# Fitting a helical minibinder to a ribonuclease P protein

The surface covered by this binder, on the ribonuclease P protein component from Bacteroidia, combined a largely hydrophobic helix face, several neighbouring strands and a rim of lysine and arginine side chains. The binder was a miniprotein of 81 residues that reached this surface with three helices.

Target sequence: MIQIRHTFPPEERLKGVREISGLFTAGQSFLVYPVKVVWMLTDSHQTVPVRAAFSVSKKNFKKAVHRNLLKRRMKEAYRLQKHQLVMAAGEKKMICMFVYIAKEELPYPVIEKSLITATSRLGRNLKQATLK

Starting binder: GEKEKEVKKLLKQLIINLEKQIEELEKDGIKNAKEKIIDYFKESKFYGEVIIDLVVDDEEEREKLYKIFDKELDKVYEKFQ

The predicted pose of the binder on its target:
Amino acid sequence: MIQIRHTFPPEERLKGVREISGLFTAGQSFLVYPVKVVWMLTDSHQTVPVRAAFSVSKKNFKKAVHRNLLKRRMKEAYRLQKHQLVMAAGEKKMICMFVYIAKEELPYPVIEKSLITATSRLGRNLKQATLK
Amino acid sequence: GEKEKEVKKLLKQLIINLEKQIEELEKDGIKNAKEKIIDYFKESKFYGEVIIDLVVDDEEEREKLYKIFDKELDKVYEKFQ
Repeated sequence: MIQIRHTFPPEERLKGVREISGLFTAGQSFLVYPVKVVWMLTDSHQTVPVRAAFSVSKKNFKKAVHRNLLKRRMKEAYRLQKHQLVMAAGEKKMICMFVYIAKEELPYPVIEKSLITATSRLGRNLKQATLK
Repeated sequence: GEKEKEVKKLLKQLIINLEKQIEELEKDGIKNAKEKIIDYFKESKFYGEVIIDLVVDDEEEREKLYKIFDKELDKVYEKFQ
């Protein structure tokens, strides 16, 4: 029986300044409200298929406590859905980020539905993409 | 620290890229240039704030960098007003 992991360990976290900059300059994006997703294939030496980062728009949420709550909610939903990306990967590797862009704090089920759709779409993108 | 230096360098590059985008629009004489310039500012601000949020762990340092970046964006806005 294959056990699906629902953790988000350090090797799956996108932290590098250069890689985040690469998403800005060369990444593709799409919106599954309330979350904007930016992604690209990478040739990095990462040992996992996908590294992800999570951010909340400062424009809409001035208090850090609210931004941290929303980040935690997105991470929780991602942990439960990331298996779609792992199954889609093959030998390909991706970096991505999820950015909460809504003006209000939406309930967890809405955020979860967004992450389900976003990870399904990322999985299809990962299968179709060719590293340049 | 070293992360803050890397972030400042990246934010400076975003400002340089924004200025180039606006200069190219003005050179081409495009009619809806004002709306495009507004969109370029929104996009630059978005990515700069996301970079600060993701890379800098300390909230007090984040707030300092947000203010620095806002000042740089304002300088560009005043230049092309």

All structures and outcomes here were computed, and none has experimental support. Each candidate was built from the running best and compared with it.

## The central helix and its surroundings

In terms of predicted binding, Asp53 to Phe with Glu63 to Asp was a large step backward from the starting design. No reliable placement emerged for this candidate. The binder's Asp53 had hydrogen-bonded to the target's Ser55 and Val56 backbone and paired with its Lys71, while Glu63 had formed salt bridges with the target's Lys58 and Arg67. Phenylalanine cannot supply such polar bonds and aspartate has less reach than glutamate, so either edit could have been responsible.

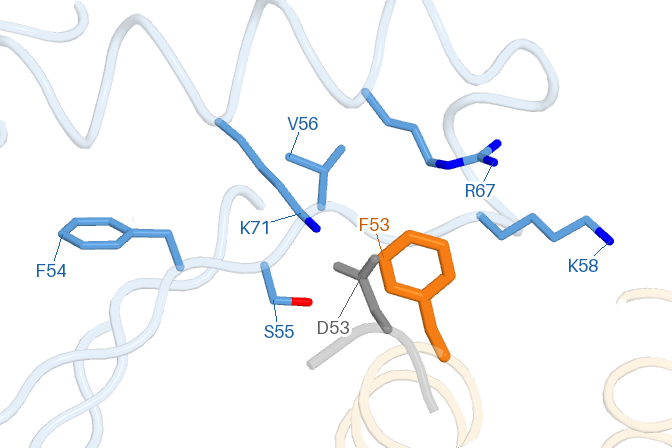
Asp53 to Phe near the target's Ser55, Val56 and Lys71, with the old side chain gray, the new one orange and target residues blue. These views use one predicted model apiece and draw its polar contacts as dashes; only those that persist from model to model count as bonds in the text.

With Glu43 to Pro, the binder was expected to bind about as tightly, and the edit was not kept. Glu43, in the second helix, had only grazed the target's Phe24, and proline made no lasting contact, so there was apparently little to lose.

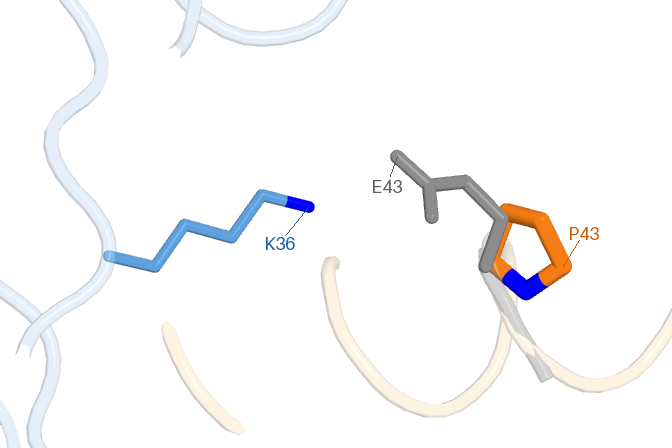
Glu43 to Pro, shown with the target's Lys36.

In a word, the prediction for Tyr47 to Ile was better, and this candidate became the running best. Tyrosine had rested against the target's Phe24 and Met97. Isoleucine retained only Phe24, while the binder's Leu10 gained contact with the target's Val17. A smaller, nonpolar side chain may have let the helices settle more comfortably.

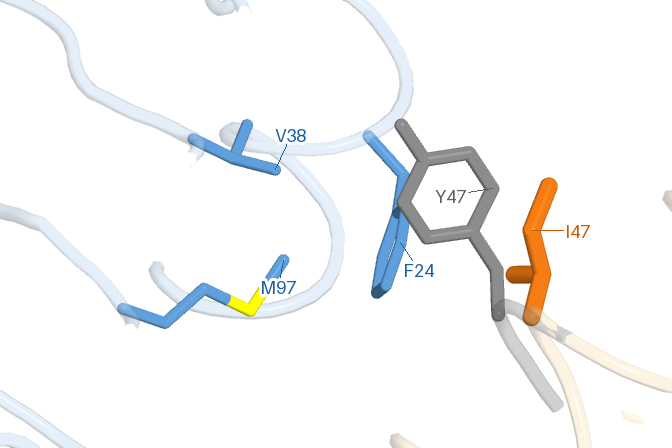
Tyr47 to Ile beside the target's Phe24, Val38 and Met97.

## The first helix and more distant positions

For predicted binding, Leu10 to Glu, Val56 to Ile and Asp70 to Ser together were an improvement, and all three were carried forward. In the first helix, glutamate preserved leucine's contacts with the target's Val17 and Ser21 and added a hydrogen bond to that serine. Binder positions 56 and 70 had no persistent target contact before or after, and Asp53 lost some packing against the target's Ser55. The new bond was a plausible source of the gain, though it was not tested alone.

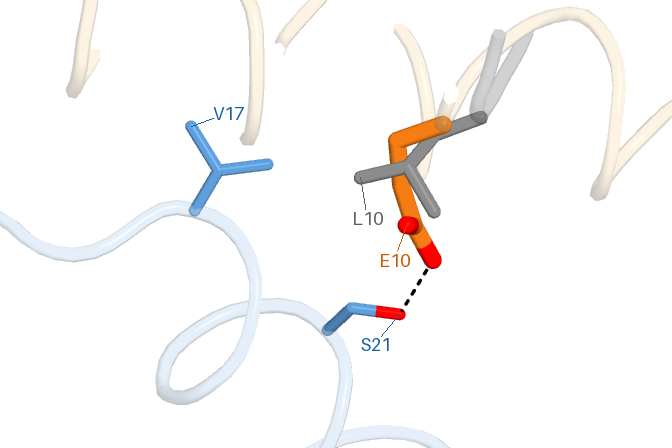
Leu10 to Glu beside the target's Val17 and Ser21.

With Glu10 to Tyr and Tyr66 to Glu, the binder was expected to bind less tightly, and both edits were dropped. Tyr10 still lay against the target's Val17 and Ser21 but lacked the hydrogen bond. In the third helix, Glu66 and Glu59 both gained salt bridges to the target's Lys58, and the binder's Ile51 gained contact with the target's Ile20. These additions apparently did not offset the lost bond or the lost aromatic ring at position 66.

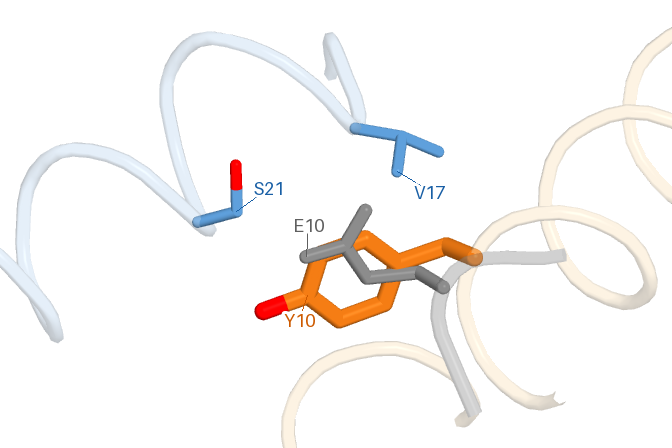
Glu10 to Tyr beside the target's Val17 and Ser21.

## The strand face and the basic rim

The computed verdict on Val50 to Ser, Glu59 to Tyr and Glu63 to Tyr was much worse, so the running best stood. Ser50 kept valine's contact with the target's Phe24 and hydrogen-bonded to its Ser55, but the binder's Asp53 lost its bonds to the target's Ser55 and Val56. Neither tyrosine engaged the target steadily, which removed the salt bridges to its Arg67 and Lys58. Any of these losses could have mattered.

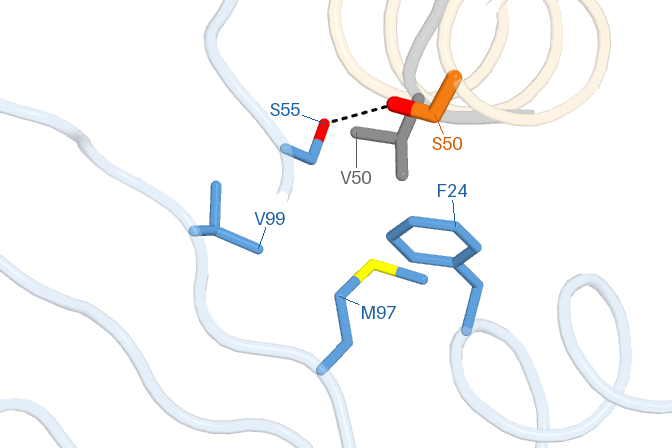
Val50 to Ser near the target's Phe24, Ser55, Met97 and Val99.

In terms of modelled binding, Val50 to Phe with Glu63 to Trp was a large step backward and was discarded. The candidate could not be placed with confidence. A bulky ring may have crowded the spot where valine met the target's Phe24, and tryptophan could not replace glutamate's charge pairing with the target's Lys58.

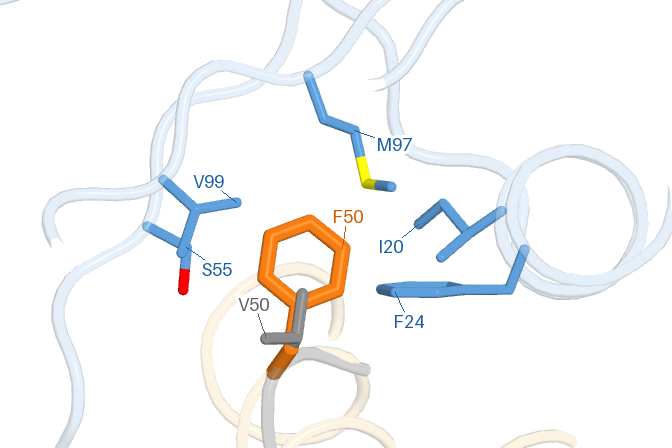
Val50 to Phe among the target's Ile20, Phe24, Ser55, Met97 and Val99.

With Glu59 to Ile and Tyr66 to Phe, the binder was expected to bind less tightly, and neither edit was retained. Glu59 had touched the target's Ala64 and paired with its Arg67, whereas isoleucine only brushed Ala64 and Asn68. Phe66 met the target's Lys58 as tyrosine had, making position 59 the likelier cause.

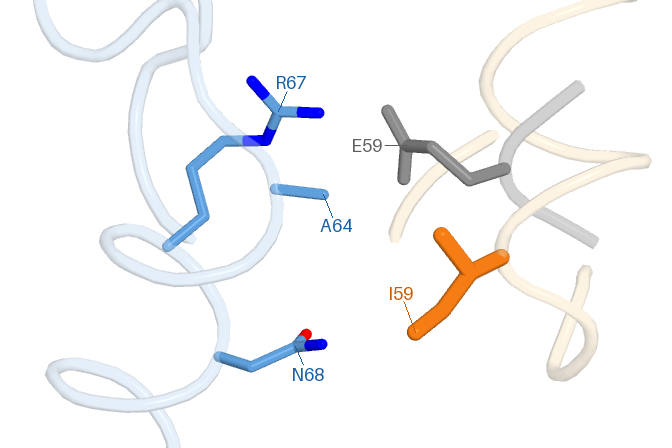
Glu59 to Ile near the target's Ala64, Arg67 and Asn68.

Summed up in a word, the prediction for Val50 to Gln was worse, and valine stayed. Glutamine still touched the target's Phe24 and added a hydrogen bond to its Ser55, but the binder's Glu63 lost its salt bridge to the target's Lys58. This single edit suggested that a compact hydrophobic side chain was worth more here than an extra polar bond.

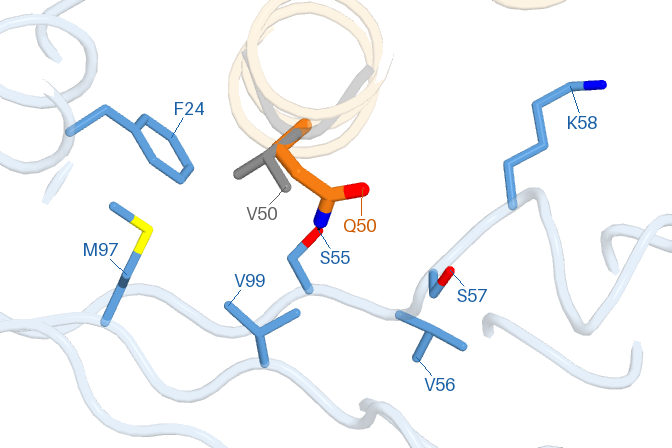
Val50 to Gln near the target's Phe24, Ser55 and Lys58.

As far as predicted binding went, Glu49 to Asp with Leu54 to Ile was an improvement and became the running best. Asp49 lay against the target's Lys58, as glutamate had. Ile54 kept leucine's contacts with the target's Ile20, Ala53 and Ser55, gave up Phe54, and gained a backbone hydrogen bond to Lys15. The binder's Asp53 also nestled against that serine again. Isoleucine's branching may have seated the helix better, although the two edits were not separated.

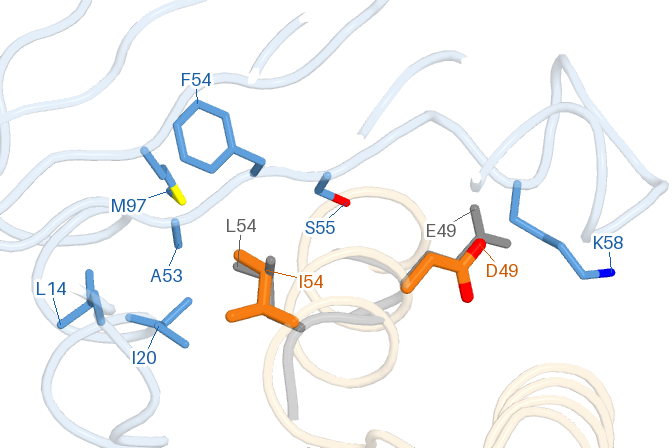
Leu54 to Ile and Glu49 to Asp, with the target's Ile20, Ala53, Phe54, Ser55 and Lys58.

## Around the edges and the end of the central helix

With Glu6 to Ser, Asp57 to Glu and Tyr66 to Phe, the binder was expected to bind about as tightly, and the running best was unchanged. Ser6 maintained contact with the target's Val17, and Phe66 with its Lys58. In the binder's loop, Glu57 lost aspartate's salt bridge to the target's Lys15, and Glu59 lost its own to the target's Arg67. Neither bridge therefore seemed indispensable.

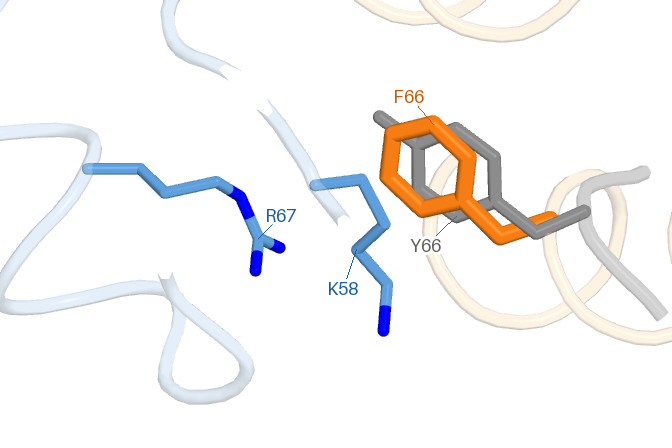
Tyr66 to Phe near the target's Lys58 and Arg67.

The computed verdict on Arg62 to Asp was far worse, so arginine remained. Arg62 had sat close to the target's Lys71, a like charge, so an acid might have seemed a natural fit, yet no dependable binding arrangement was found. The contacts did not explain this. Arginine may have balanced the binder's own nearby acids.

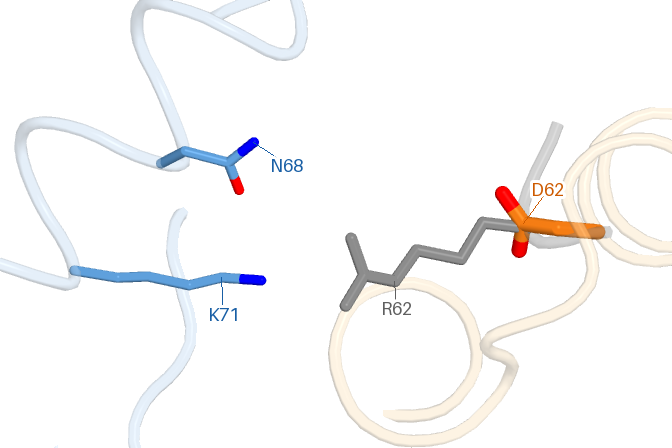
Arg62 to Asp, laid onto the earlier design's pose, near the target's Asn68 and Lys71.

For predicted binding, Lys9 to Arg was neither a gain nor a loss, and it was not adopted. Neither side chain held a steady target contact from this first-helix position, and the charge was unchanged.

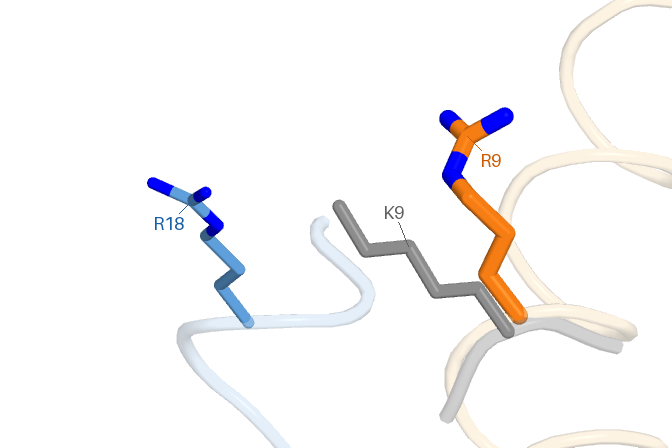
Lys9 to Arg, shown with the target's Arg18.

With Glu10 to Thr, Arg62 to Glu and Glu63 to Asp, the binder was expected to bind less tightly, and the candidate was set aside. Thr10 reached the target's Val17 but no longer its Ser21. Glu62 merely skimmed the target's Arg67, while Asp63 kept the bridge to the target's Lys58 but lost the one to Arg67, as did Glu59. Shorter reach and the charge reversal could both have contributed.

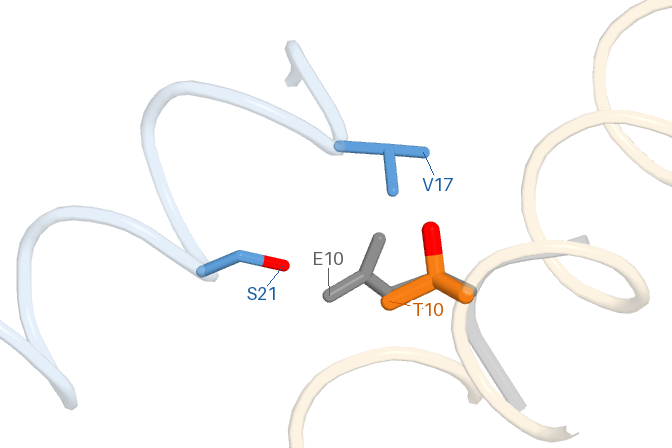
Glu10 to Thr beside the target's Val17 and Ser21.

In short, the prediction for Glu10 to His with Ile54 to His was much worse, and both were dropped. His10 touched the target's Val17 and Ser21 without the hydrogen bond. His54 met the target's Ile20, Ala53 and Met97 but lost Ser55 and the backbone bond to Lys15. The binder's Asp53 also lost its bond to the target's Val56 backbone, suggesting that a polar ring in this hydrophobic site disturbed its neighbour.

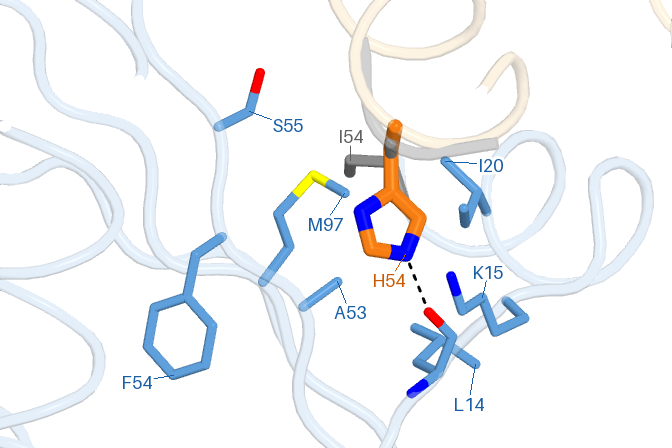
Ile54 to His among the target's Lys15, Ile20, Ala53, Ser55 and Met97.

In terms of predicted binding, Asp57 to Pro with Glu59 to Tyr was a large step backward and was not kept. No trustworthy placement emerged. The edits removed the acids that had paired with the target's Lys15 and Arg67. Since both bridges had been lost earlier at no clear cost, proline's rigidity or tyrosine's bulk may have mattered more.

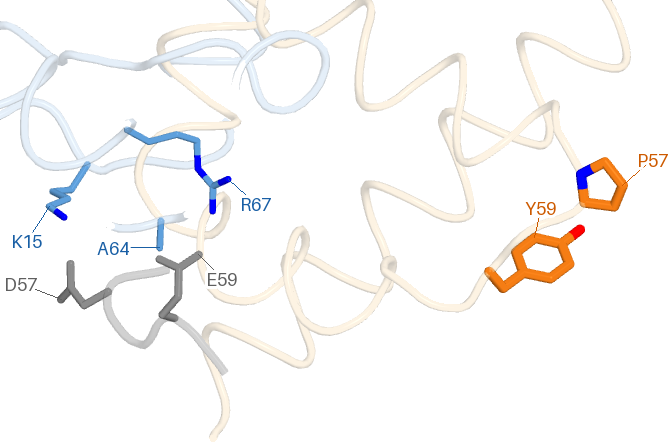
Glu59 to Tyr and Asp57 to Pro, laid onto the earlier design's pose, near the target's Lys15, Ala64 and Arg67.

## What the target wants from a binder

The overall best design carried Leu10 to Glu, Tyr47 to Ile, Glu49 to Asp, Leu54 to Ile, Val56 to Ile and Asp70 to Ser. It was predicted to bind far better than the start, with a confidently modelled interface.

Final binder: GEKEKEVKKELKQLIINLEKQIEELEKDGIKNAKEKIIDYFKESKFIGDVIIDIVIDDEEEREKLYKIFSKELDKVYEKFQ

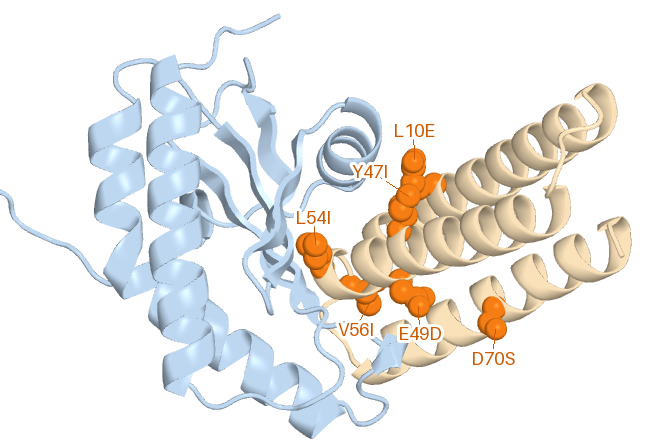
The final complex, with the target pale blue, the binder pale orange and side chains that differ from the start as orange spheres.

The predictions favored compact, branched hydrophobic side chains at the centre: the binder's Ile47 and Val50 against the target's Phe24, and Ile54 against its Ile20 and Ala53. Around these they favored well-placed acids, with Glu10 bonding to the target's Ser21, Asp53 to its Ser55, Val56 backbone and Lys71, and Glu59 and Glu63 facing its Arg67 and Lys58. Much of this evidence came from combined edits.

The predictions disfavored polar or bulky residues at binder position 50, histidine at 54 and aromatic replacements for the interface acids. They also favored keeping Arg62 despite its positive neighbour on the target, a reminder that an apparent charge mismatch is not always worth reversing.